# Substitutions in a nanobody against human eIF4A-III

The nanobody covered a largely helical surface on the helicase ATP-binding domain of human eukaryotic initiation factor 4A-III (eIF4A-III), where nonpolar side chains lay among polar ones. All structures and binding outcomes were computed, and none was measured.

Target sequence: IKQIIKGRDVIAQSQSGTGKTATFSISVLQCLDIQVRETQALILAPTRELAVQIQKGLLALGDYMNVQCHACIGGTNVGEDIRKLDYGQHVVAGTPGRVFDMIRRRSLRTRAIKMLVLDEADEMLNKGFKEQIYDVYRYLPPATQVVLISATLPHEILEMTNKFMTDPIRI

Starting nanobody: EVQLVESGGGLVQPGRSLTLSCAASGFTFSDYIMGWYRQAPGKQRELVAAILDESILYADSVKGRFTISRDNAKNSIYLQMNSLRPEDTALYYCAAMTEDENFRFYWGQGTQVTVSS

Folding the sequences together gives this model.
């Protein structure tokens, strides 16, 4: 299994629903400065269920490292997201719409983000999240490492990689 | 059926080295995230190192001093502990988990490491 290299943008072609949360979880945790309780990694997923599964995988290791990880998902009480983000989270996973809402509200601060993971990117586009993904991206620091995971690479995904990435490694 | 058996702990002087071993059985070893965790008296259990395939994660407190390694043929992981300090004193646990089992942890019984003059 190929690994995500620190500091390099990555395109990983992987079938949807294969349970590959562990593949990127170690790399996400590797990039964190635990002493800084600000969001440093952001993971976008097409469904609430996948975002929760991602959170669970990160916490399986991260709880033993004092990592704070929160899932920002649609269809739930936004007040809980606000409270968790105000407390401070090292990692946020979520669906694009709720994540962008939290950014607009200034509850999710983006200044410390080092890594963006786009999990099941083709499915996020199929669900109509293209605009929200671009909106989220525009708030991220320029040096943010981008990791894109997708089962297929249609033209729209390749266009996104050209806009978001510099010299990506394909795995 | 899952069994994890740690060995190699003991009493050692500061600055010395130890190697911990963990033998695993009862599962397809290569599919699991394997790791070393430790718990000092009165403290929470914490990650020391974890490994999946070529990806390795270390706690900041042990980077540069500890090395995790994995031998799939022997269903074993190892922890090489160099430059040991009194604060490394803890009960060290081998652990395994996989996404396929909803990130359920399997834990060994632990092996004691004591670093003291």
């Amino acid at each position: 299994i190929k690994q995500i290299i620190k500091g390099r943008d990555v395109i990983a072609q992987s079938q949807s629903g294969t349970g590959k949360t562990a593949t990127f979880s170690i790399s996400v945790l590797q990039c964190l400065d635990i002493q800084v309780r600000e969001t440093q990694a952001l993971i976008l997923a097409p469904t609430r269920e996948l975002a929760v599964q991602i959170q669970k995988g990160l916490l399986a290791l991260g709880d033993y490292m004092n990592v704070q990880c929160h899932a920002c998902i649609g269809g739930t009480n936004v007040g809980e997201d606000i409270r968790k983000l105000d407390y401070g989270q090292h990692v946020v996973a979520g669906t694009p719409g709720r994540v962008f809402d939290m950014i607009r509200r200034r509850s999710l601060r983006t200044r410390a983000i080092k890594m963006l993971v786009l999990d099941e990117a083709d499915e996020m586009l199929n669900k109509g999240f293209k605009e929200q993904i671009y909106d989220v991206y525009r708030y991220l620091p320029p040096a943010t490492q981008v990791v894109l995971i997708s089962a297929t690479l249609p033209h729209e995904i390749l266009e996104m990689t050209n806009k978001f990435m510099t010299d990506p490694i394909r795995i | 059926e899952v069994q994890l058996v740690e060995s190699g702990g003991g009493l050692v002087q500061p600055g010395r080295s130890l190697t911990l071993s963990c033998a695993a059985s009862g599962f397809t070893f290569s599919d699991y995230i394997m790791g070393w965790y430790r718990q000092a008296p009165g403290k929470q259990r914490e990650l020391v190192a974890a490994i999946l395939d070529e990806s390795i994660l270390y706690a900041d407190s042990v980077k540069g001093r500890f090395t995790i390694s994995r031998d799939n043929a022997k269903n074993s992981i190892y922890l090489q502990m160099n430059s040991l300090r009194p604060e490394d004193t803890a009960l060290y646990y081998c652990a395994a988990m996989t996404e396929d089992e909803n990130f359920r942890f399997y834990w060994g019984q632990g092996t004691q490491v004591t670093v003291s003059s």

Numbering is sequential along each chain, and residues belong to the binder unless assigned to the target. Initially, CDR2 lay against target Ala22, Ile26 and Gln30, CDR3 spanned target Thr21 and the helix bearing Lys56 and Ala60, and framework residues surrounded target Tyr64. Each variant was made from, and compared with, the best design so far, termed the template.

## E54T, M97A, N102D and F103W

Modelling these substitutions suggested far poorer binding. Ala97 lost the methionine's packing against target Ala60 and Leu61, and framework Leu47 lost its backbone hydrogen bond to target Tyr64. A salt bridge from Asp102 to target Lys56 evidently did not compensate.

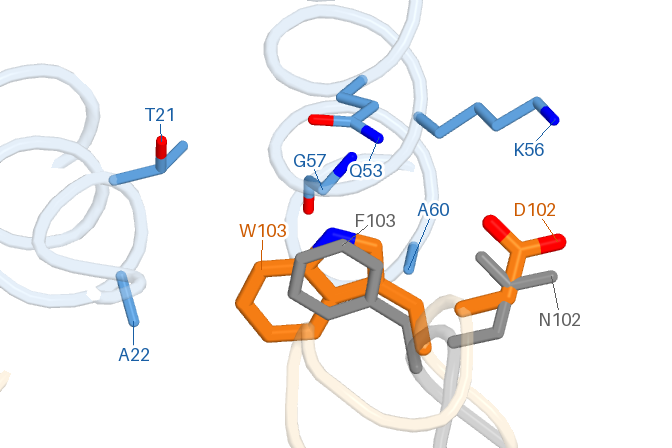
F103W and N102D near target Lys56 and Ala60, with old side chains gray, new ones orange and target residues blue. Only one of the repeated predictions is pictured each time, with dashes for its possible hydrogen bonds; the description keeps to bonds found in a majority of the models.

## D53L, M97Y, N102W and F105W

This set was predicted to be strongly affinity-reducing. The nanobody could not be placed reliably on the target. Three larger aromatic side chains may have crowded CDR3, but no contacts were available to confirm this.

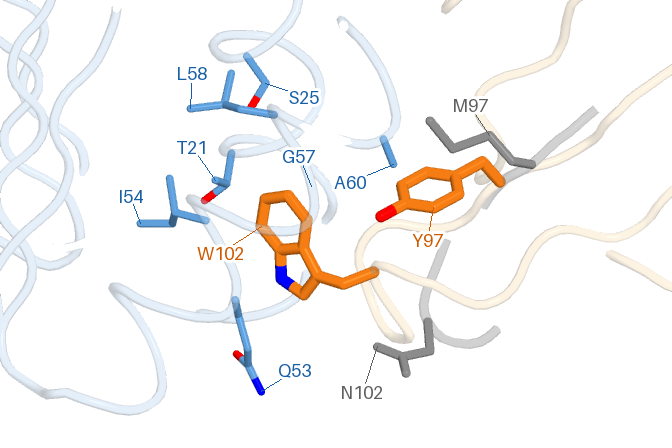
N102W and M97Y, shown with target Gln53, Gly57 and Ala60.

## E54T and F103W

Predicted binding after E54T and F103W was about the same. Thr54 hydrogen-bonded to target Gln3, while Trp103 exchanged target Gln53 for Thr21 and Ala22. The first variant's decline therefore probably involved M97A, N102D or their combination with this pair.

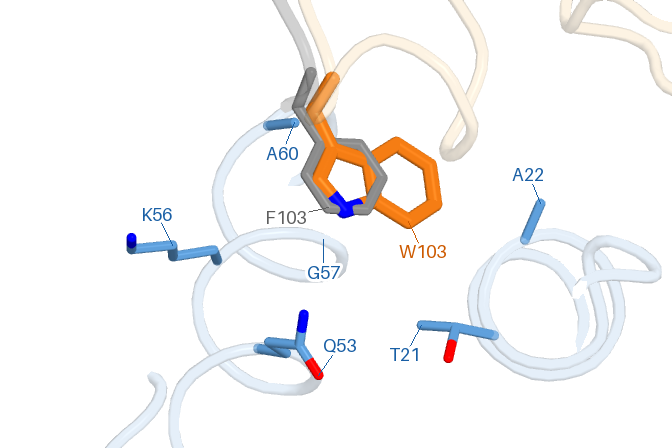
F103W among target Thr21, Ala22 and Lys56.

## I33Y and S55W

As for I33Y and S55W, the modelled nanobody ended up binding far worse. Tyr33 in CDR1 added contacts with target Ala22 and Ile26, while Trp55 left Ile26 for target residues including Ile4 and Ile171. The pose shifted, possibly to accommodate the bulk, and the backbone bond to target Tyr64 broke.

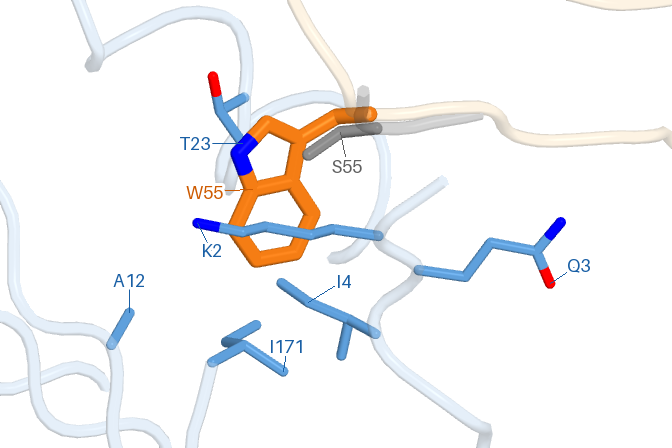
S55W near target Ile4 and Ile171, with the old binder laid onto the new pose.

## L52F, E54T, S55V and I56T

Calculations on these CDR2 substitutions suggested poorer binding. Phe52 additionally reached target Gly19, and Val55 target Gln3. However, CDR3 lost hydrogen bonds to the target's Thr21 backbone and Lys56, and no single cause could be isolated.

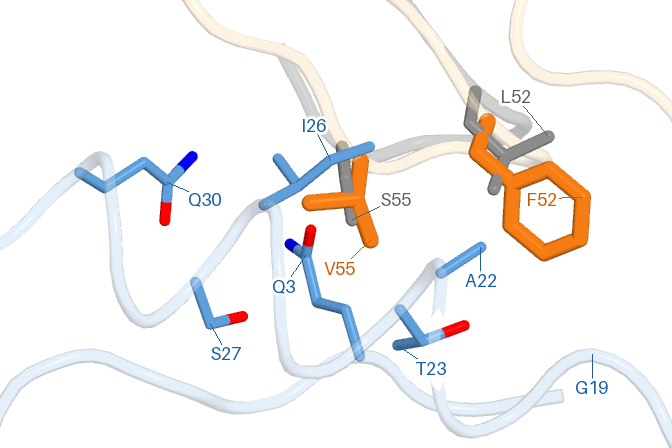
L52F and S55V near target Gln3, Gly19 and Ile26.

## S55L and D100Q

This pair was predicted to be affinity-enhancing and entered the template. Serine had touched target Ile26; Leu55 covered Thr23 as well, and Leu52 also reached Ile26. Position 100 made no stable contact before or after, so fuller nonpolar packing by CDR2 was a plausible explanation, although neither substitution was tested alone.

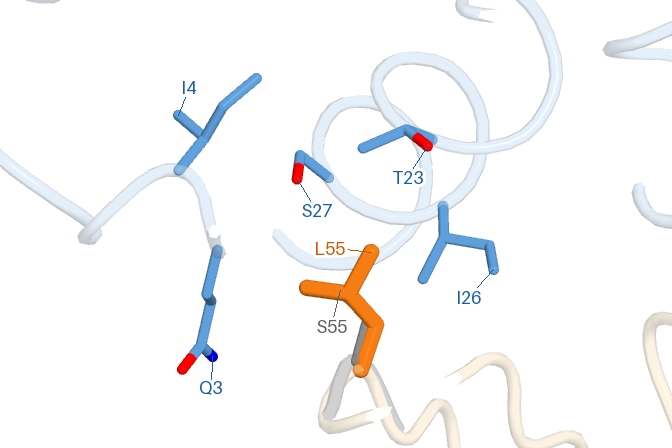
S55L beside target Thr23 and Ile26.

## L52F

Computed binding after L52F was weaker. The ring met target Ala22 and Ile26, just as leucine had. Glu99 lost its contact with target Gly19 and its bond to the target's Ala22 backbone, so the cost may have been indirect.

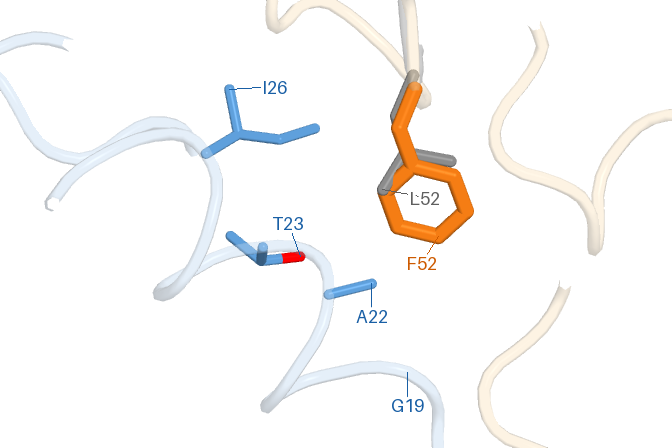
L52F beside target Ala22 and Ile26.

## D53W, L55S, I56Y and N102S

With these substitutions, the nanobody was expected to bind far worse. Ser55 gave up packing against target Thr23 and hydrogen-bonded to Gln3, while Ser102 lost touch with target Lys56. New contacts from Trp53 to target Ile1 and Thr23 apparently could not offset the combined changes.

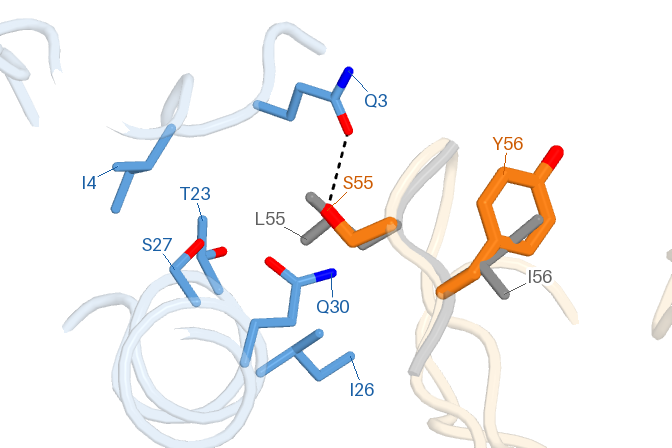
L55S and I56Y near target Thr23, Ile26 and Gln30.

## F105H

Modelling F105H suggested better binding, and it was carried forward. Phenylalanine had rested against target Ala60 and Tyr64. Histidine kept the Ala60 contact and hydrogen-bonded to that residue's backbone. The gain probably came from a ring able both to pack and to offer a polar nitrogen.

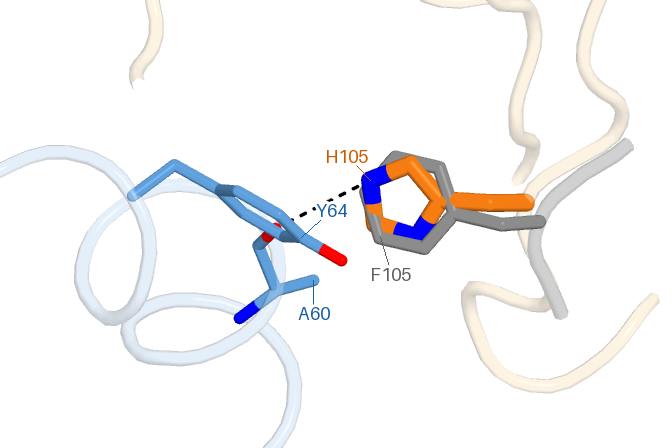
F105H beside target Ala60 and Tyr64.

## L55V and M97V

The prediction for this pair was affinity-neutral. Val55 retained target Gln3 and Ile26 but not Thr23, and Val97 only grazed target Ala60. Ile33 and Ala50 took up contact with target Leu61, perhaps standing in for the methionine.

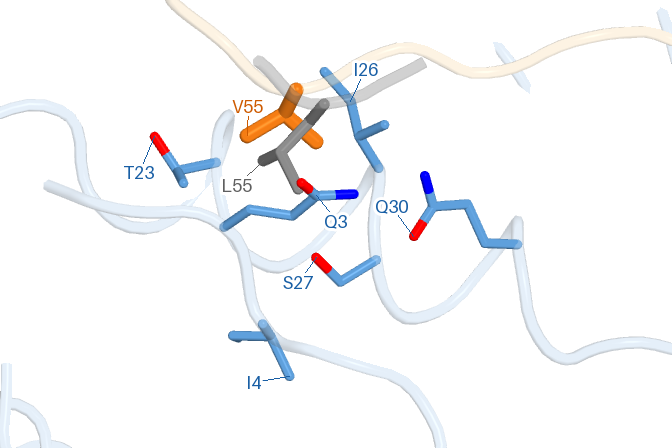
L55V near target Gln3, Thr23 and Ile26.

## E54Y and N102L

Predicted binding after E54Y and N102L was essentially unchanged. Tyr54 leaned on target Ile1, and Leu102 found no lasting partner. Both original residues had only brushed the target in this template, which may explain the tolerance.

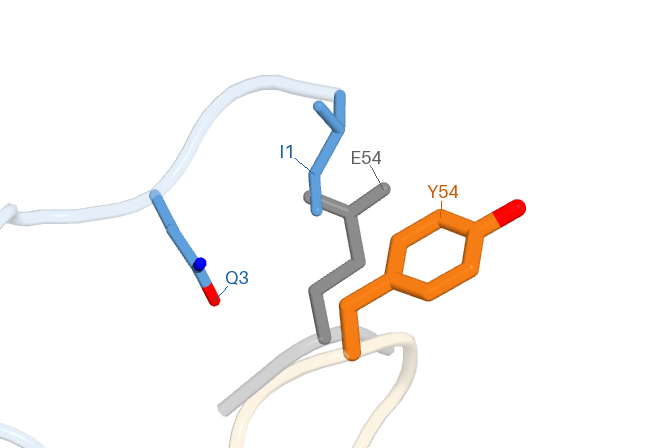
E54Y near target Ile1 and Gln3.

## F103W

As for F103W alone, the modelled nanobody bound about as well as before. The larger ring kept phenylalanine's partners and added target Lys56. Glu99 lost its bond to the target's Thr21 backbone, possibly cancelling any benefit.

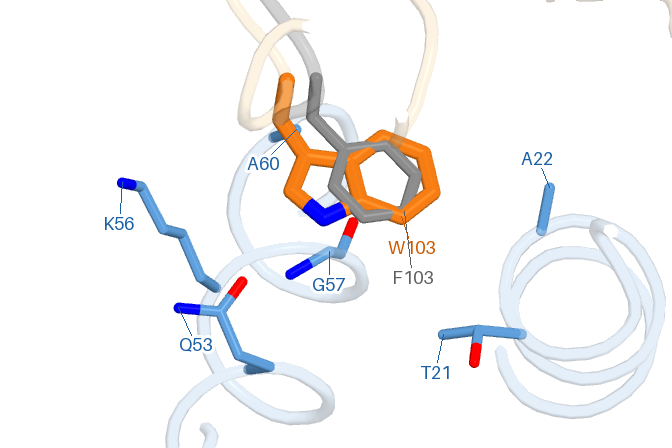
F103W near target Thr21, Lys56 and Ala60.

## L52F, E54S, I56T and N102D

Calculations on this set suggested unchanged binding. Phe52 kept leucine's partners, Ser54 hydrogen-bonded to target Gln3, and Asp102 only skimmed target Lys56, without a salt bridge. The earlier penalty for L52F thus appeared to depend on context.

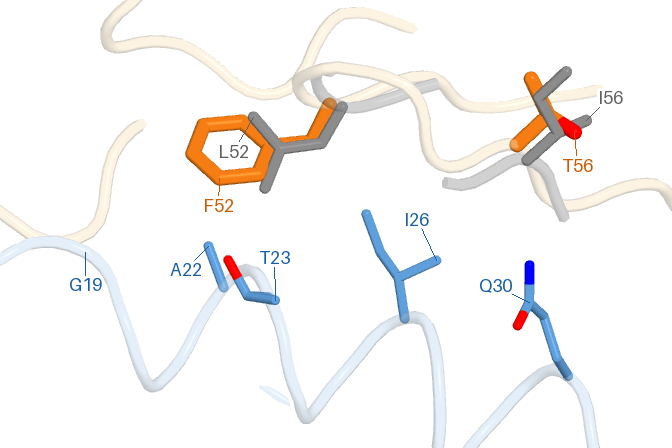
L52F and I56T near target Ala22, Ile26 and Gln30.

## I56T and N102D

These substitutions were computed to be affinity-neutral. Thr56 preserved the backbone hydrogen bond to target Gln30. Asp102 again scarcely reached target Lys56, so the opposite charges seemed to offer little.

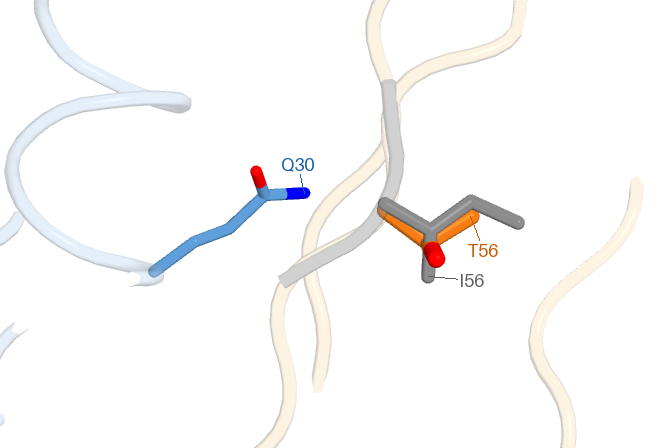
I56T beside target Gln30.

## I56T

Expected binding after I56T alone was about the same. Isoleucine and threonine both bonded to target Gln30 through the main chain, which probably explains why the side chain mattered little.

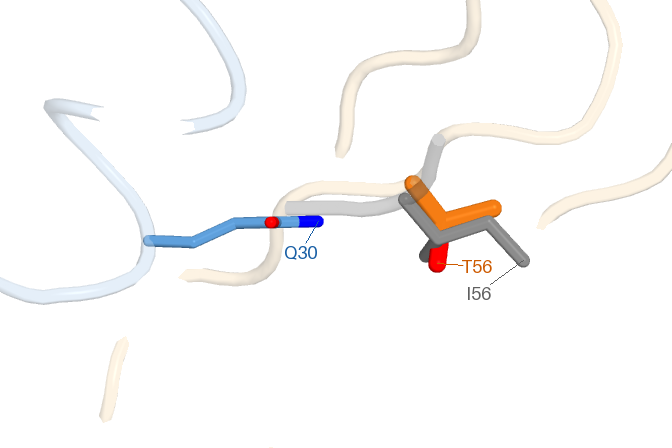
I56T with target Gln30.

## L52F, I56T, M97V and F103W

With this combination, the modelled nanobody bound slightly better and became the template. Phe52 added target Gly19, and Trp103 added target Lys56. Val97 withdrew from the interface as Ile33 and Ala50 met target Leu61, while Glu99 lost its bonds to target Thr21. None of these substitutions had improved an earlier variant, so the small gain may have been cooperative.

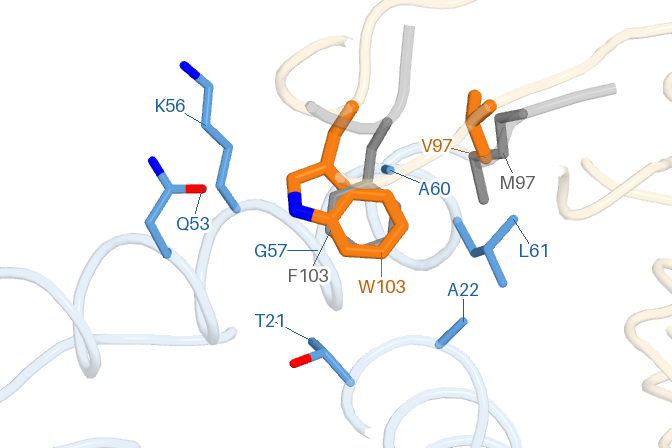
F103W and M97V near target Lys56, Ala60 and Leu61.

## W103Y and H105M

Modelling this pair suggested slightly poorer binding. Tyr103 no longer reached target Thr21 and Ala22, and Met105 lacked histidine's bond to the target's Ala60 backbone. Either loss could have contributed.

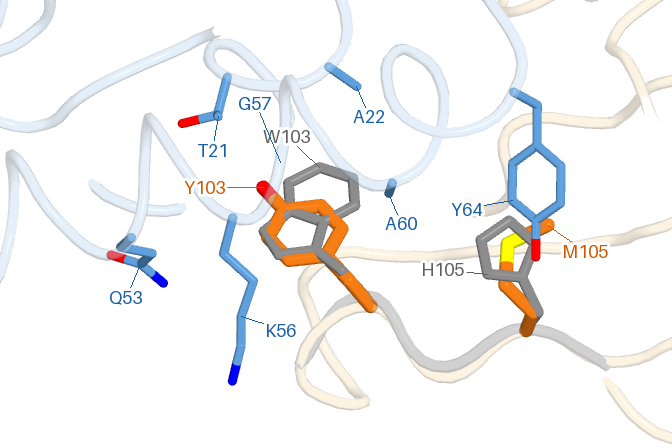
W103Y and H105M near target Ala22, Ala60 and Tyr64.

## L55I, V97M, N102G and W103F

This set was predicted to be affinity-reducing. Ile55 kept leucine's partners, but Gly102 lost a hydrogen bond to target Gln53, and Phe103 lost target Ala22. Met97 regained target Ala60 and Leu61 while Ile33 and Ala50 released Leu61. The individual effects could not be separated.

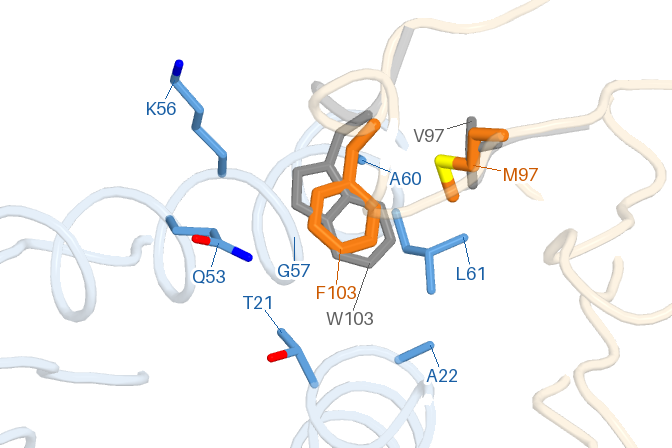
W103F and V97M near target Ala22, Ala60 and Leu61.

## The final design and the target's preferences

The best design carried L52F, S55L, I56T, M97V, D100Q, F103W and F105H. It had a confidently modelled interface and was predicted to bind far better than the starting nanobody.

Final sequence: EVQLVESGGGLVQPGRSLTLSCAASGFTFSDYIMGWYRQAPGKQRELVAAIFDELTLYADSVKGRFTISRDNAKNSIYLQMNSLRPEDTALYYCAAVTEQENWRHYWGQGTQVTVSS

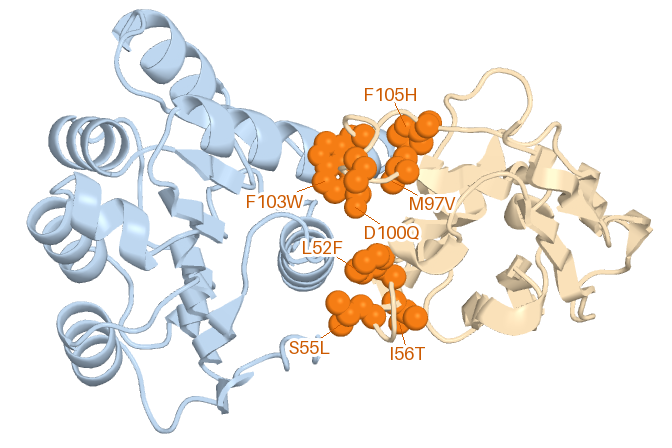
The final complex, with the target pale blue, the binder pale orange and substituted side chains as orange spheres.

The predictions favored keeping framework Tyr37, Arg45, Leu47 and Trp107 around target Tyr64, including the Leu47 backbone bond. In CDR2, they favored a medium aliphatic side chain at 55 against target Thr23 and Ile26, alongside the unchanged Leu57 on target Leu29 and Met65. In CDR3, they favored histidine at 105, which bonded to the target's Ala60 backbone, and an aromatic ring at 103 bridging target Ala22 and Ala60. Phe52, Val97 and Trp103 were favored only slightly, as a group with Thr56.

Positions 54 and 56 tolerated small polar residues, and a negative charge at 102 brought no predicted benefit. The predictions went strongly against combinations that added bulky aromatics at 33 and 55, at 53 and 56, or at 97, 102 and 105, and against variants that lost the backbone bond to target Tyr64, even when new contacts formed elsewhere.